The target is a protein from a Chloroflexota bacterium that contains an asparaginase/glutaminase C-terminal domain. Its site is a largely helical surface where nonpolar side chains lie beside charged ones, and the binder is a 75-residue, three-helix miniprotein. All structures and binding outcomes here come from computational prediction, not experiment.

Target sequence: MSNHDTLPRVDIVYAYGGSDRLLIDAVRENRSDGMVMSGFGSGTFPPIMLEAGSDSIKEGMAVVLASRSTAGRIVSTPKTSKLGFVVADNLHPQKARILLMLSLTLTSDVVVIQEFFDEF

Starting binder, the first lead: SKKEEEARRRYEERLEKLESMIDSGNATRKELIEAFLEYLKAEKELEREEKGIDEEFIEEFDEEAADKFLEAFSN

Co-folded model of the target and the binder:
């Protein structure tokens, strides 16, 4: 960082009622280094957003599932794990974005990135 | 409460500092990580004050995990 390298680009996309995949697809087409998907307060995501996030992962993007609620936990499921999502258990999207940016300066390995998120 | 307001102010200050360092592009990786860890500490303090809860129900800031994170960026 002291040599003026730019940080990896990480975008945040929020879920809302009636969410579609437009913004997620735009982030993928822009070739962002990572993305944080912020779910509903219950820790769930519209299925169409998970599908779009999975497409982004297949193209090499690091994708983190997060929640804005400190009381809500993102539940890791066999489906999200198999698709390659990183789960930001109990991290606000803003914090998850910063942690992902820093993690991506070190590695693109999802397993290692998940270990960083498990510790924070 | 007054304690909650102070904790919120510290949290907001740490977050603002971190975002400014990210936007400037002049901070070293170590400086960014240290600021991030200070931000995490402030967040844990705010969470404790907001909930007014028994410490057993709120995870404490893990200094050992923070040290491991810093070590990863030293290589």
């Amino acid at each position: 960082m002291s040599n003026h390298d730019t940080l990896p680009r990480v975008d945040i996309v929020y879920a809302y009622g009636g969410s579609d995949r437009l913004l997620i697809d735009a982030v993928r087409e822009n070739r962002s280094d990572g993305m944080v998907m912020s779910g509903f307060g219950s820790g769930t995501f519209p299925p169409i957003m998970l599908e779009a996030g999975s497409d982004s992962i297949k193209e090499g993007m690091a994708v983190v599932l997060a929640s804005r609620s400190t009381a809500g936990r993102i539940v890791s499921t066999p489906k999200t794990s198999k698709l390659g999502f990183v789960v930001a258990d109990n991290l606000h999207p803003q914090k998850a974005r910063i942690l992902l940016m820093l993690s991506l300066t070190l590695t693109s390995d999802v397993v290692v990135i998940q270990e960083f998120f498990d510790e924070f | 409460s007054k304690k909650e307001e102070e904790a919120r102010r510290r949290y907001e200050e740490r977050l603002e500092k971190l975002e400014s360092m990210i936007d400037s592009g002049n901070a070293t990786r170590k400086e960014l990580i240290e600021a991030f860890l200070e931000y995490l500490k402030a967040e844990k303090e705010l969470e404790r004050e907001e909930k007014g809860i028994d410490e057993e129900f709120i995870e404490e800031f893990d200094e050992e995990a923070a040290d491991k994170f810093l070590e990863a960026f030293s290589n």

Round 1 swaps E19Q, F36Y, K51T and F69A into the binder. Phe36 rests on target Ile98, Leu99 and Leu102, and Phe69 on target Phe116 and Phe120; Glu19 grazes target Gln94, and Lys51 has no steady partner. Predicted binding is much weaker, with no reliable pose. Burying a hydroxyl at 36 and losing the ring at 69 are both plausible costs.

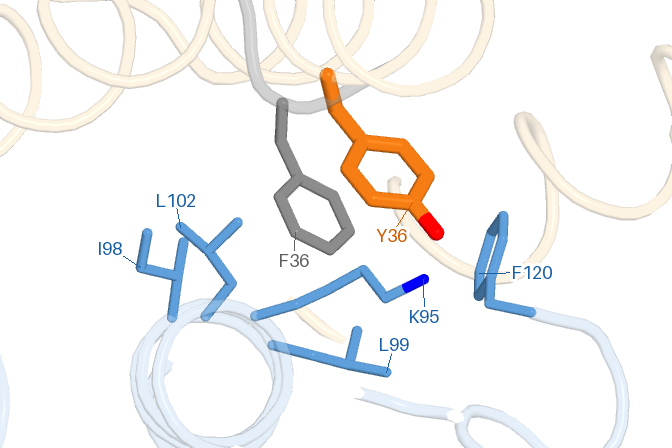
F36Y overlaid on the lead's pose near target Ile98, Leu99 and Leu102, with the old side chain gray, the new one orange and target residues blue. Throughout, dashed lines are the polar contacts of just the one model drawn; some don't hold up in repeat predictions, and the text doesn't count them.

Round 2 makes D23E in the first helix, where Asp23 has no stable target contact. The swap is predicted to be neutral and is not kept. Glu23 preserves the charge and likewise finds no partner.

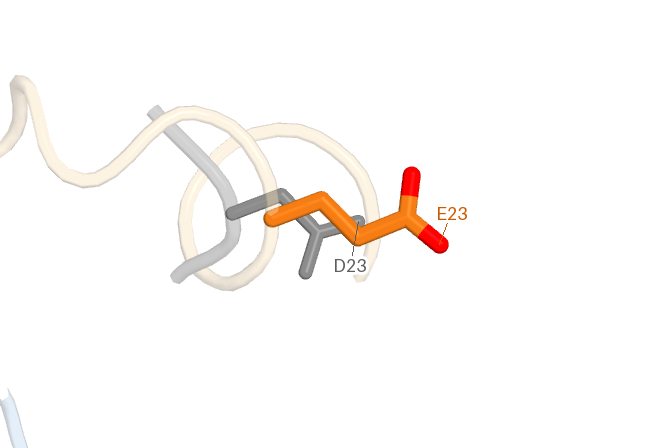
D23E, with no target residue near enough to draw.

Round 3 combines N26I, Y39F, E43M and E47N. Tyr39 and Glu43 both lie against target Lys95, Glu43 forming a salt bridge; Glu47 brushes target Asn90, and loop residue Asn26 is unengaged. The predicted effect is negative, and placement becomes uncertain. Methionine cannot pair with the lysine's charge, which may contribute.

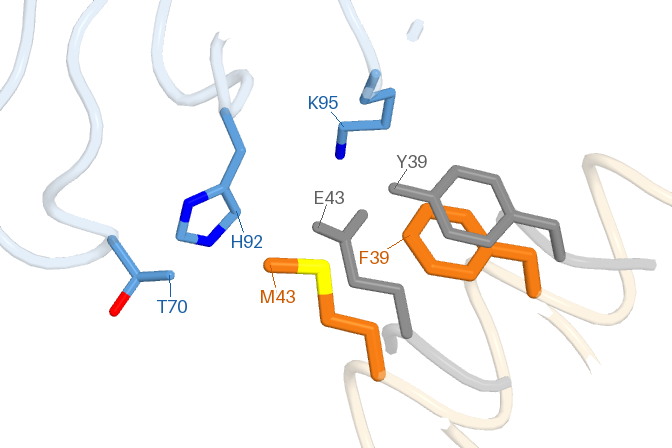
E43M and Y39F overlaid on the lead's pose near target His92 and Lys95.

Round 4 tests R29K, L32M and F69N, whose original side chains meet target Thr105, Leu7 and the Phe116/Phe120 pair, respectively. The set is predicted to weaken binding and yields no dependable pose. The first two swaps are conservative, so a small polar amide facing aromatic rings is the likeliest liability.

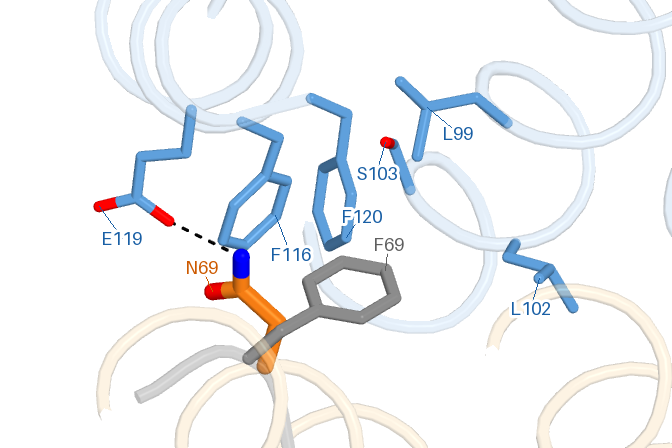
F69N with target Phe116, Glu119 and Phe120.

Round 5 introduces F36V, A72W and F73L. Phe36 covers target Ile98, Leu99 and Leu102, Ala72 touches target Leu106, and Phe73 lies on target Leu102, Thr105 and Leu106. The combination is predicted to be deleterious, leaving the pose unresolved. All three replacements are hydrophobic, suggesting that shape matters too: valine and leucine may leave gaps, and tryptophan may crowd.

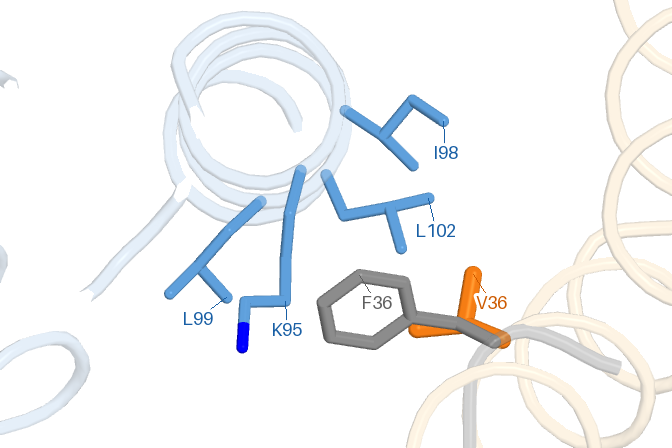
F36V overlaid on the lead's pose near target Ile98, Leu99 and Leu102.

Round 6 brings I22F, N26K, E43Y and K51S. Ile22 contacts target Ile98 and Glu43 pairs with target Lys95, while Asn26 and Lys51 are free. Predicted binding is weaker, without a trustworthy pose. The salt bridge is again forfeited, and a ring at 22 may be too bulky.

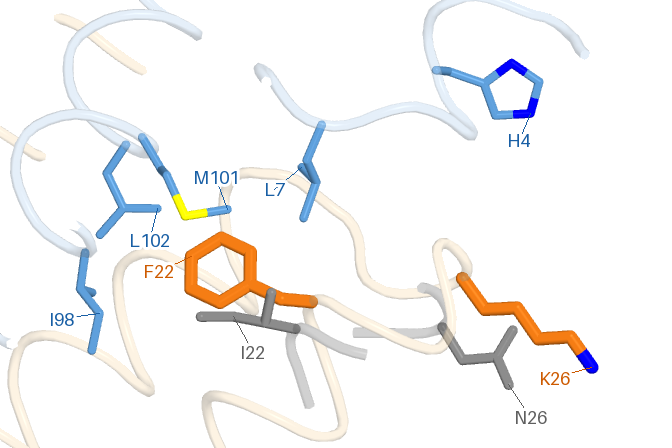
I22F and N26K near target Leu7, Ile98 and Met101.

Round 7 applies E19Q, L40F, E43D and F69I. Glu19 skims target Gln94, Glu43 bridges to target Lys95, and Leu40 and Phe69 share target Phe120. These swaps are predicted to be damaging, and no pose is well supported. Aspartate may be too short for the lysine, while the hydrophobic swaps reshape the surface facing Phe120.

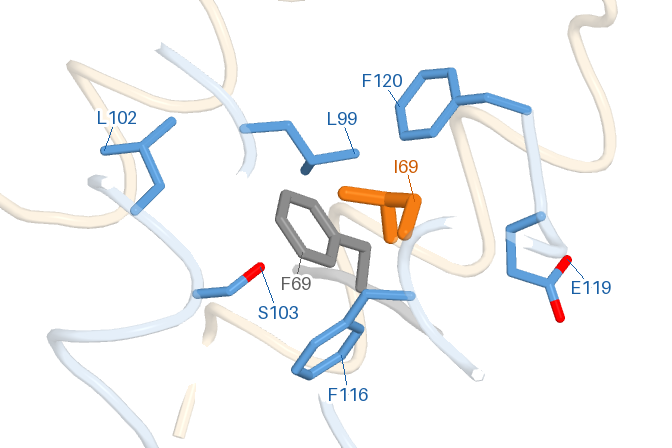
F69I with target Leu99, Phe116 and Phe120.

Round 8 makes F36H, L37I and F69H. Phe36 sits on the target patch around Leu99, and Leu37 and Phe69 both reach target Phe120. The predicted effect is strongly negative, with no settled pose. Histidine keeps a ring but is smaller and more polar, probably a poor match for these oily surfaces.

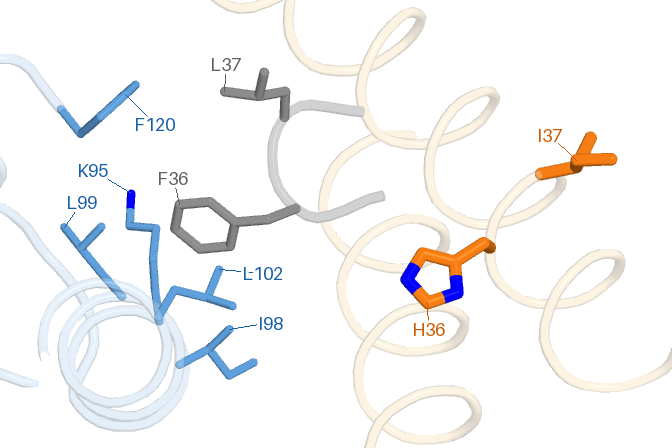
F36H and L37I overlaid on the lead's pose near target Leu99, Leu102 and Phe120.

Round 9 joins R29K, L32K, K51R and F69K. Arg29 touches target Thr105, Leu32 target Leu7, and Phe69 target Phe116 and Phe120; Lys51 is unengaged. Predicted binding is far weaker, and the binder cannot be placed reliably. Lysines at 32 and 69 would push charges into nonpolar contacts, which likely costs heavily.

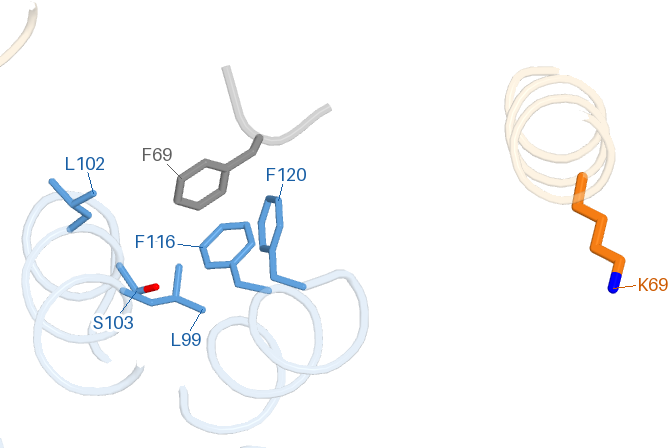
F69K overlaid on the lead's pose near target Phe116 and Phe120.

Round 10 changes one residue, F73Y, where Phe73 meets target Leu102, Thr105 and Leu106. The swap is predicted to be tolerated, without gain, and the current lead stands. Tyr73 retains only the Leu106 contact, so an aromatic ring here appears to have some freedom.

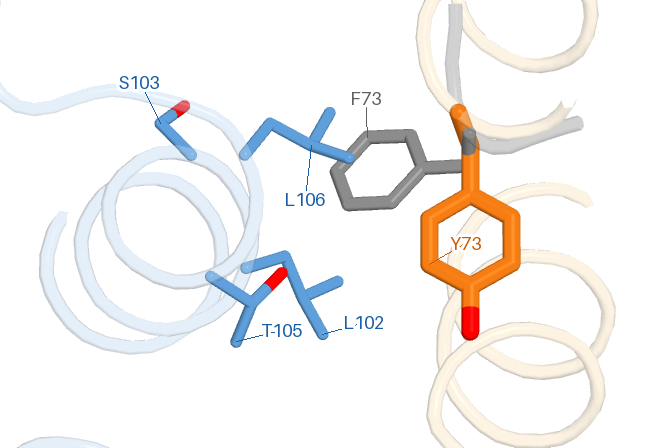
F73Y with target Leu102, Thr105 and Leu106.

Round 11 groups E19D, R29Y, E47T and F73K. Glu19 and Glu47 lightly touch target Gln94 and Asn90, Arg29 lies on target Thr105, and Phe73 on the target patch around Leu106. The set is predicted to weaken binding, and the pose is uncertain. A charge facing leucines at 73 is a plausible cause, as is losing Arg29.

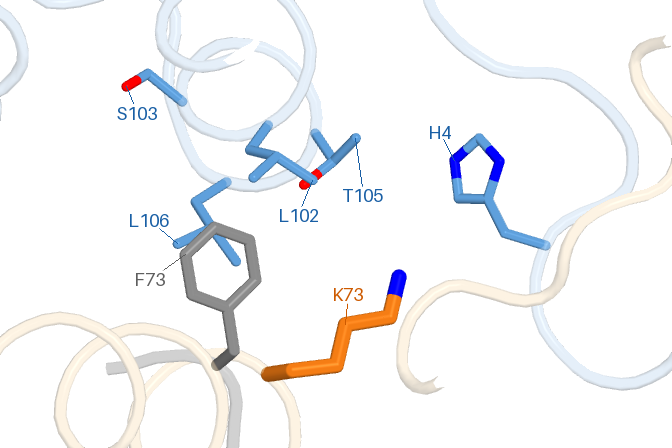
F73K with target Leu102, Thr105 and Leu106.

Round 12 tests N26Y in the loop after the first helix, where Asn26 has no steady partner. Predicted binding is essentially unchanged, and the swap is dropped. Tyr26 also stays unengaged, consistent with a position outside the interface.

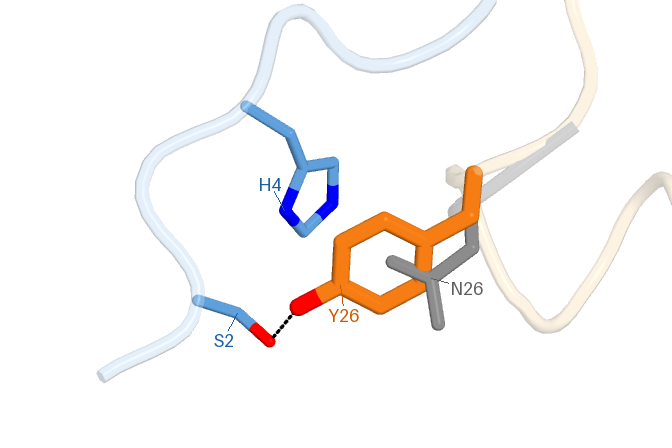
N26Y near target Ser2 and His4.

Round 13 makes A65Q in the third helix, where Ala65 rests against target Glu119. Predicted binding is much stronger, and this variant becomes the current lead. Gln65 itself only grazes target Glu119 and Phe120, but the binder shifts. Arg29 gains a hydrogen bond to target Thr105, Leu32 reaches target Ile98, and Lys68 meets target Phe120, while Leu40 leaves Phe120 and Phe69 leaves target Phe116. The longer polar side chain may act by reseating the binder, since its own contacts explain little.

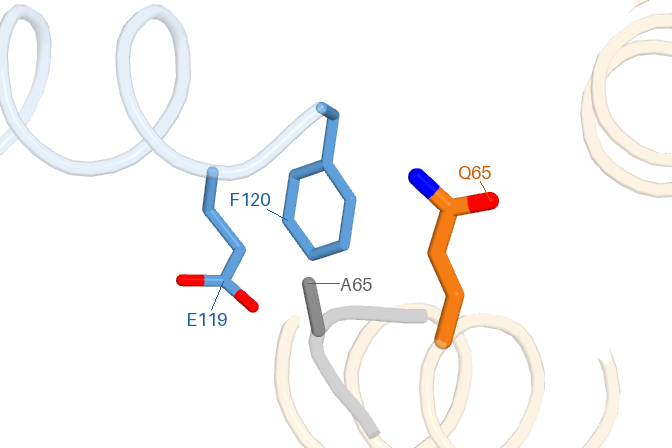
A65Q with target Glu119 and Phe120.

Round 14 adds I22V, D23E and Y39F. In the current lead, Ile22 contacts target Ile98 and Met101, Tyr39 lies along target Lys95, and Asp23 is free. The set is predicted to be beneficial, and all three swaps carry forward. Val22 and Phe39 keep the same partners and Glu23 has no steady one, so the contacts do not account for the gain. Slightly trimmed side chains may fit the shifted pose better.

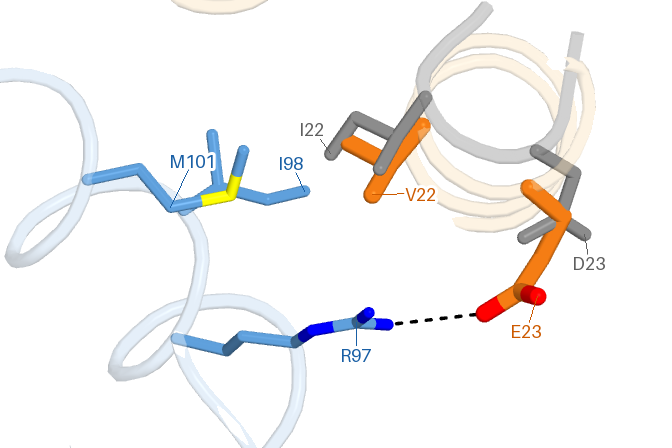
I22V and D23E near target Arg97, Ile98 and Met101.

Round 15 introduces E12M, K17H, N26K and A72I. Ala72 only skims target Leu106 and Phe116, and the other three residues have no lasting target contact. The combination is predicted to be advantageous and becomes the current lead. Ile72 nestles against target Phe116 and Phe120, and Lys68 gains contact with target Glu119; Met12, His17 and Lys26 remain unengaged. A branched hydrophobic side chain filling the space beside the rings is a reasonable explanation, although no variant isolates it.

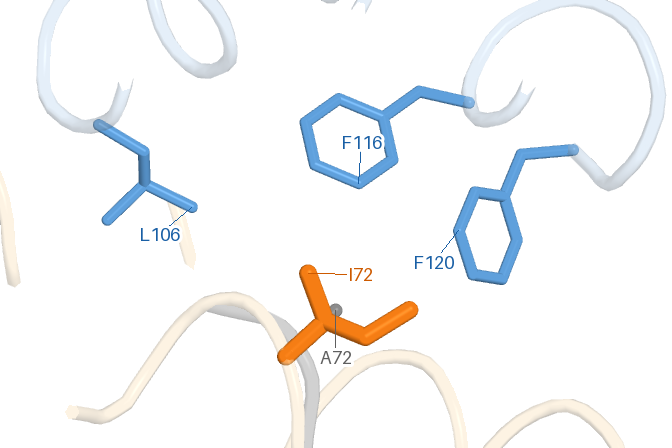
A72I with target Leu106, Phe116 and Phe120.

Round 16 combines Y11R, F36H, F39I and F73A. Tyr11 brushes target His92, Phe36 spans target Lys95, Ile98, Leu99 and Leu102, and Phe39 lies on Lys95. Phe73 now reaches target Leu102, Ser103, Leu106, Phe116 and Phe120. The swaps are predicted to be severely damaging, with no credible pose. Removing three phenylalanines probably strips away much of the nonpolar interface.

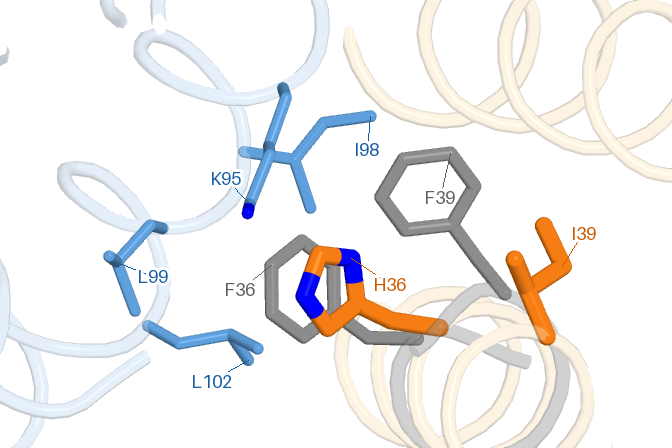
F36H and F39I overlaid on the lead's pose near target Lys95, Ile98, Leu99 and Leu102.

The best design is the round 15 lead, which carries E12M, K17H, I22V, D23E, N26K, Y39F, A65Q and A72I. Its predicted binding is much stronger than that of the start, and its interface is modelled with confidence.

Final binder sequence: SKKEEEARRRYMERLEHLESMVESGKATRKELIEAFLEFLKAEKELEREEKGIDEEFIEEFDEEQADKFLEIFSN

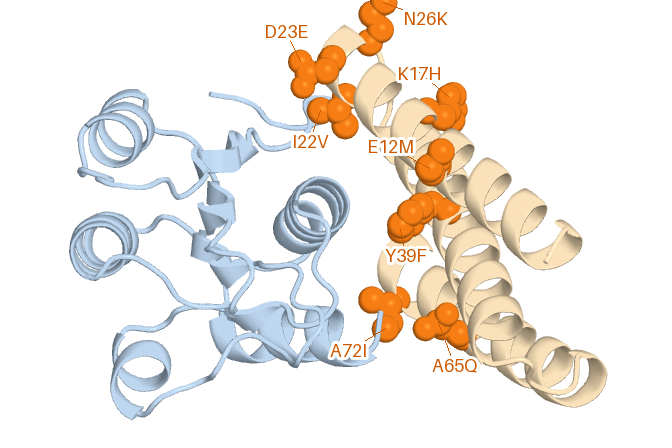
The final complex, with the target pale blue, the binder pale orange and side chains that differ from the start as orange spheres.

For this target, the predictions favor a continuous hydrophobic face. Binder Phe36 covers target Ile98, Leu99 and Leu102, supported by Leu18, Val22, Leu32 and Ile33. Binder Phe69, Ile72 and Phe73 gather around target Phe120, with the latter two also reaching Phe116. Phenylalanine is the best-supported choice at 36 and 69, an aromatic ring at 73, and a medium-sized branched side chain at 72.

Around that face, the predictions favor long polar side chains. Glutamine at 65 gives the only gain traceable to a single swap, and in the final model it hydrogen-bonds to the backbone of target Glu119. Binder Arg29 hydrogen-bonds to target Thr105, and binder Glu23, Glu43 and Lys68 form salt bridges with target Arg97, Lys95 and Glu119, respectively. Binder Phe39 lies along that same Lys95, while position 26 appears permissive.

The predictions disfavor charges at binder positions 32, 69 and 73, smaller or more polar replacements for the central phenylalanines, and replacement of Glu43. These cautions all come from combined swaps, so the individual cost of each remains an inference.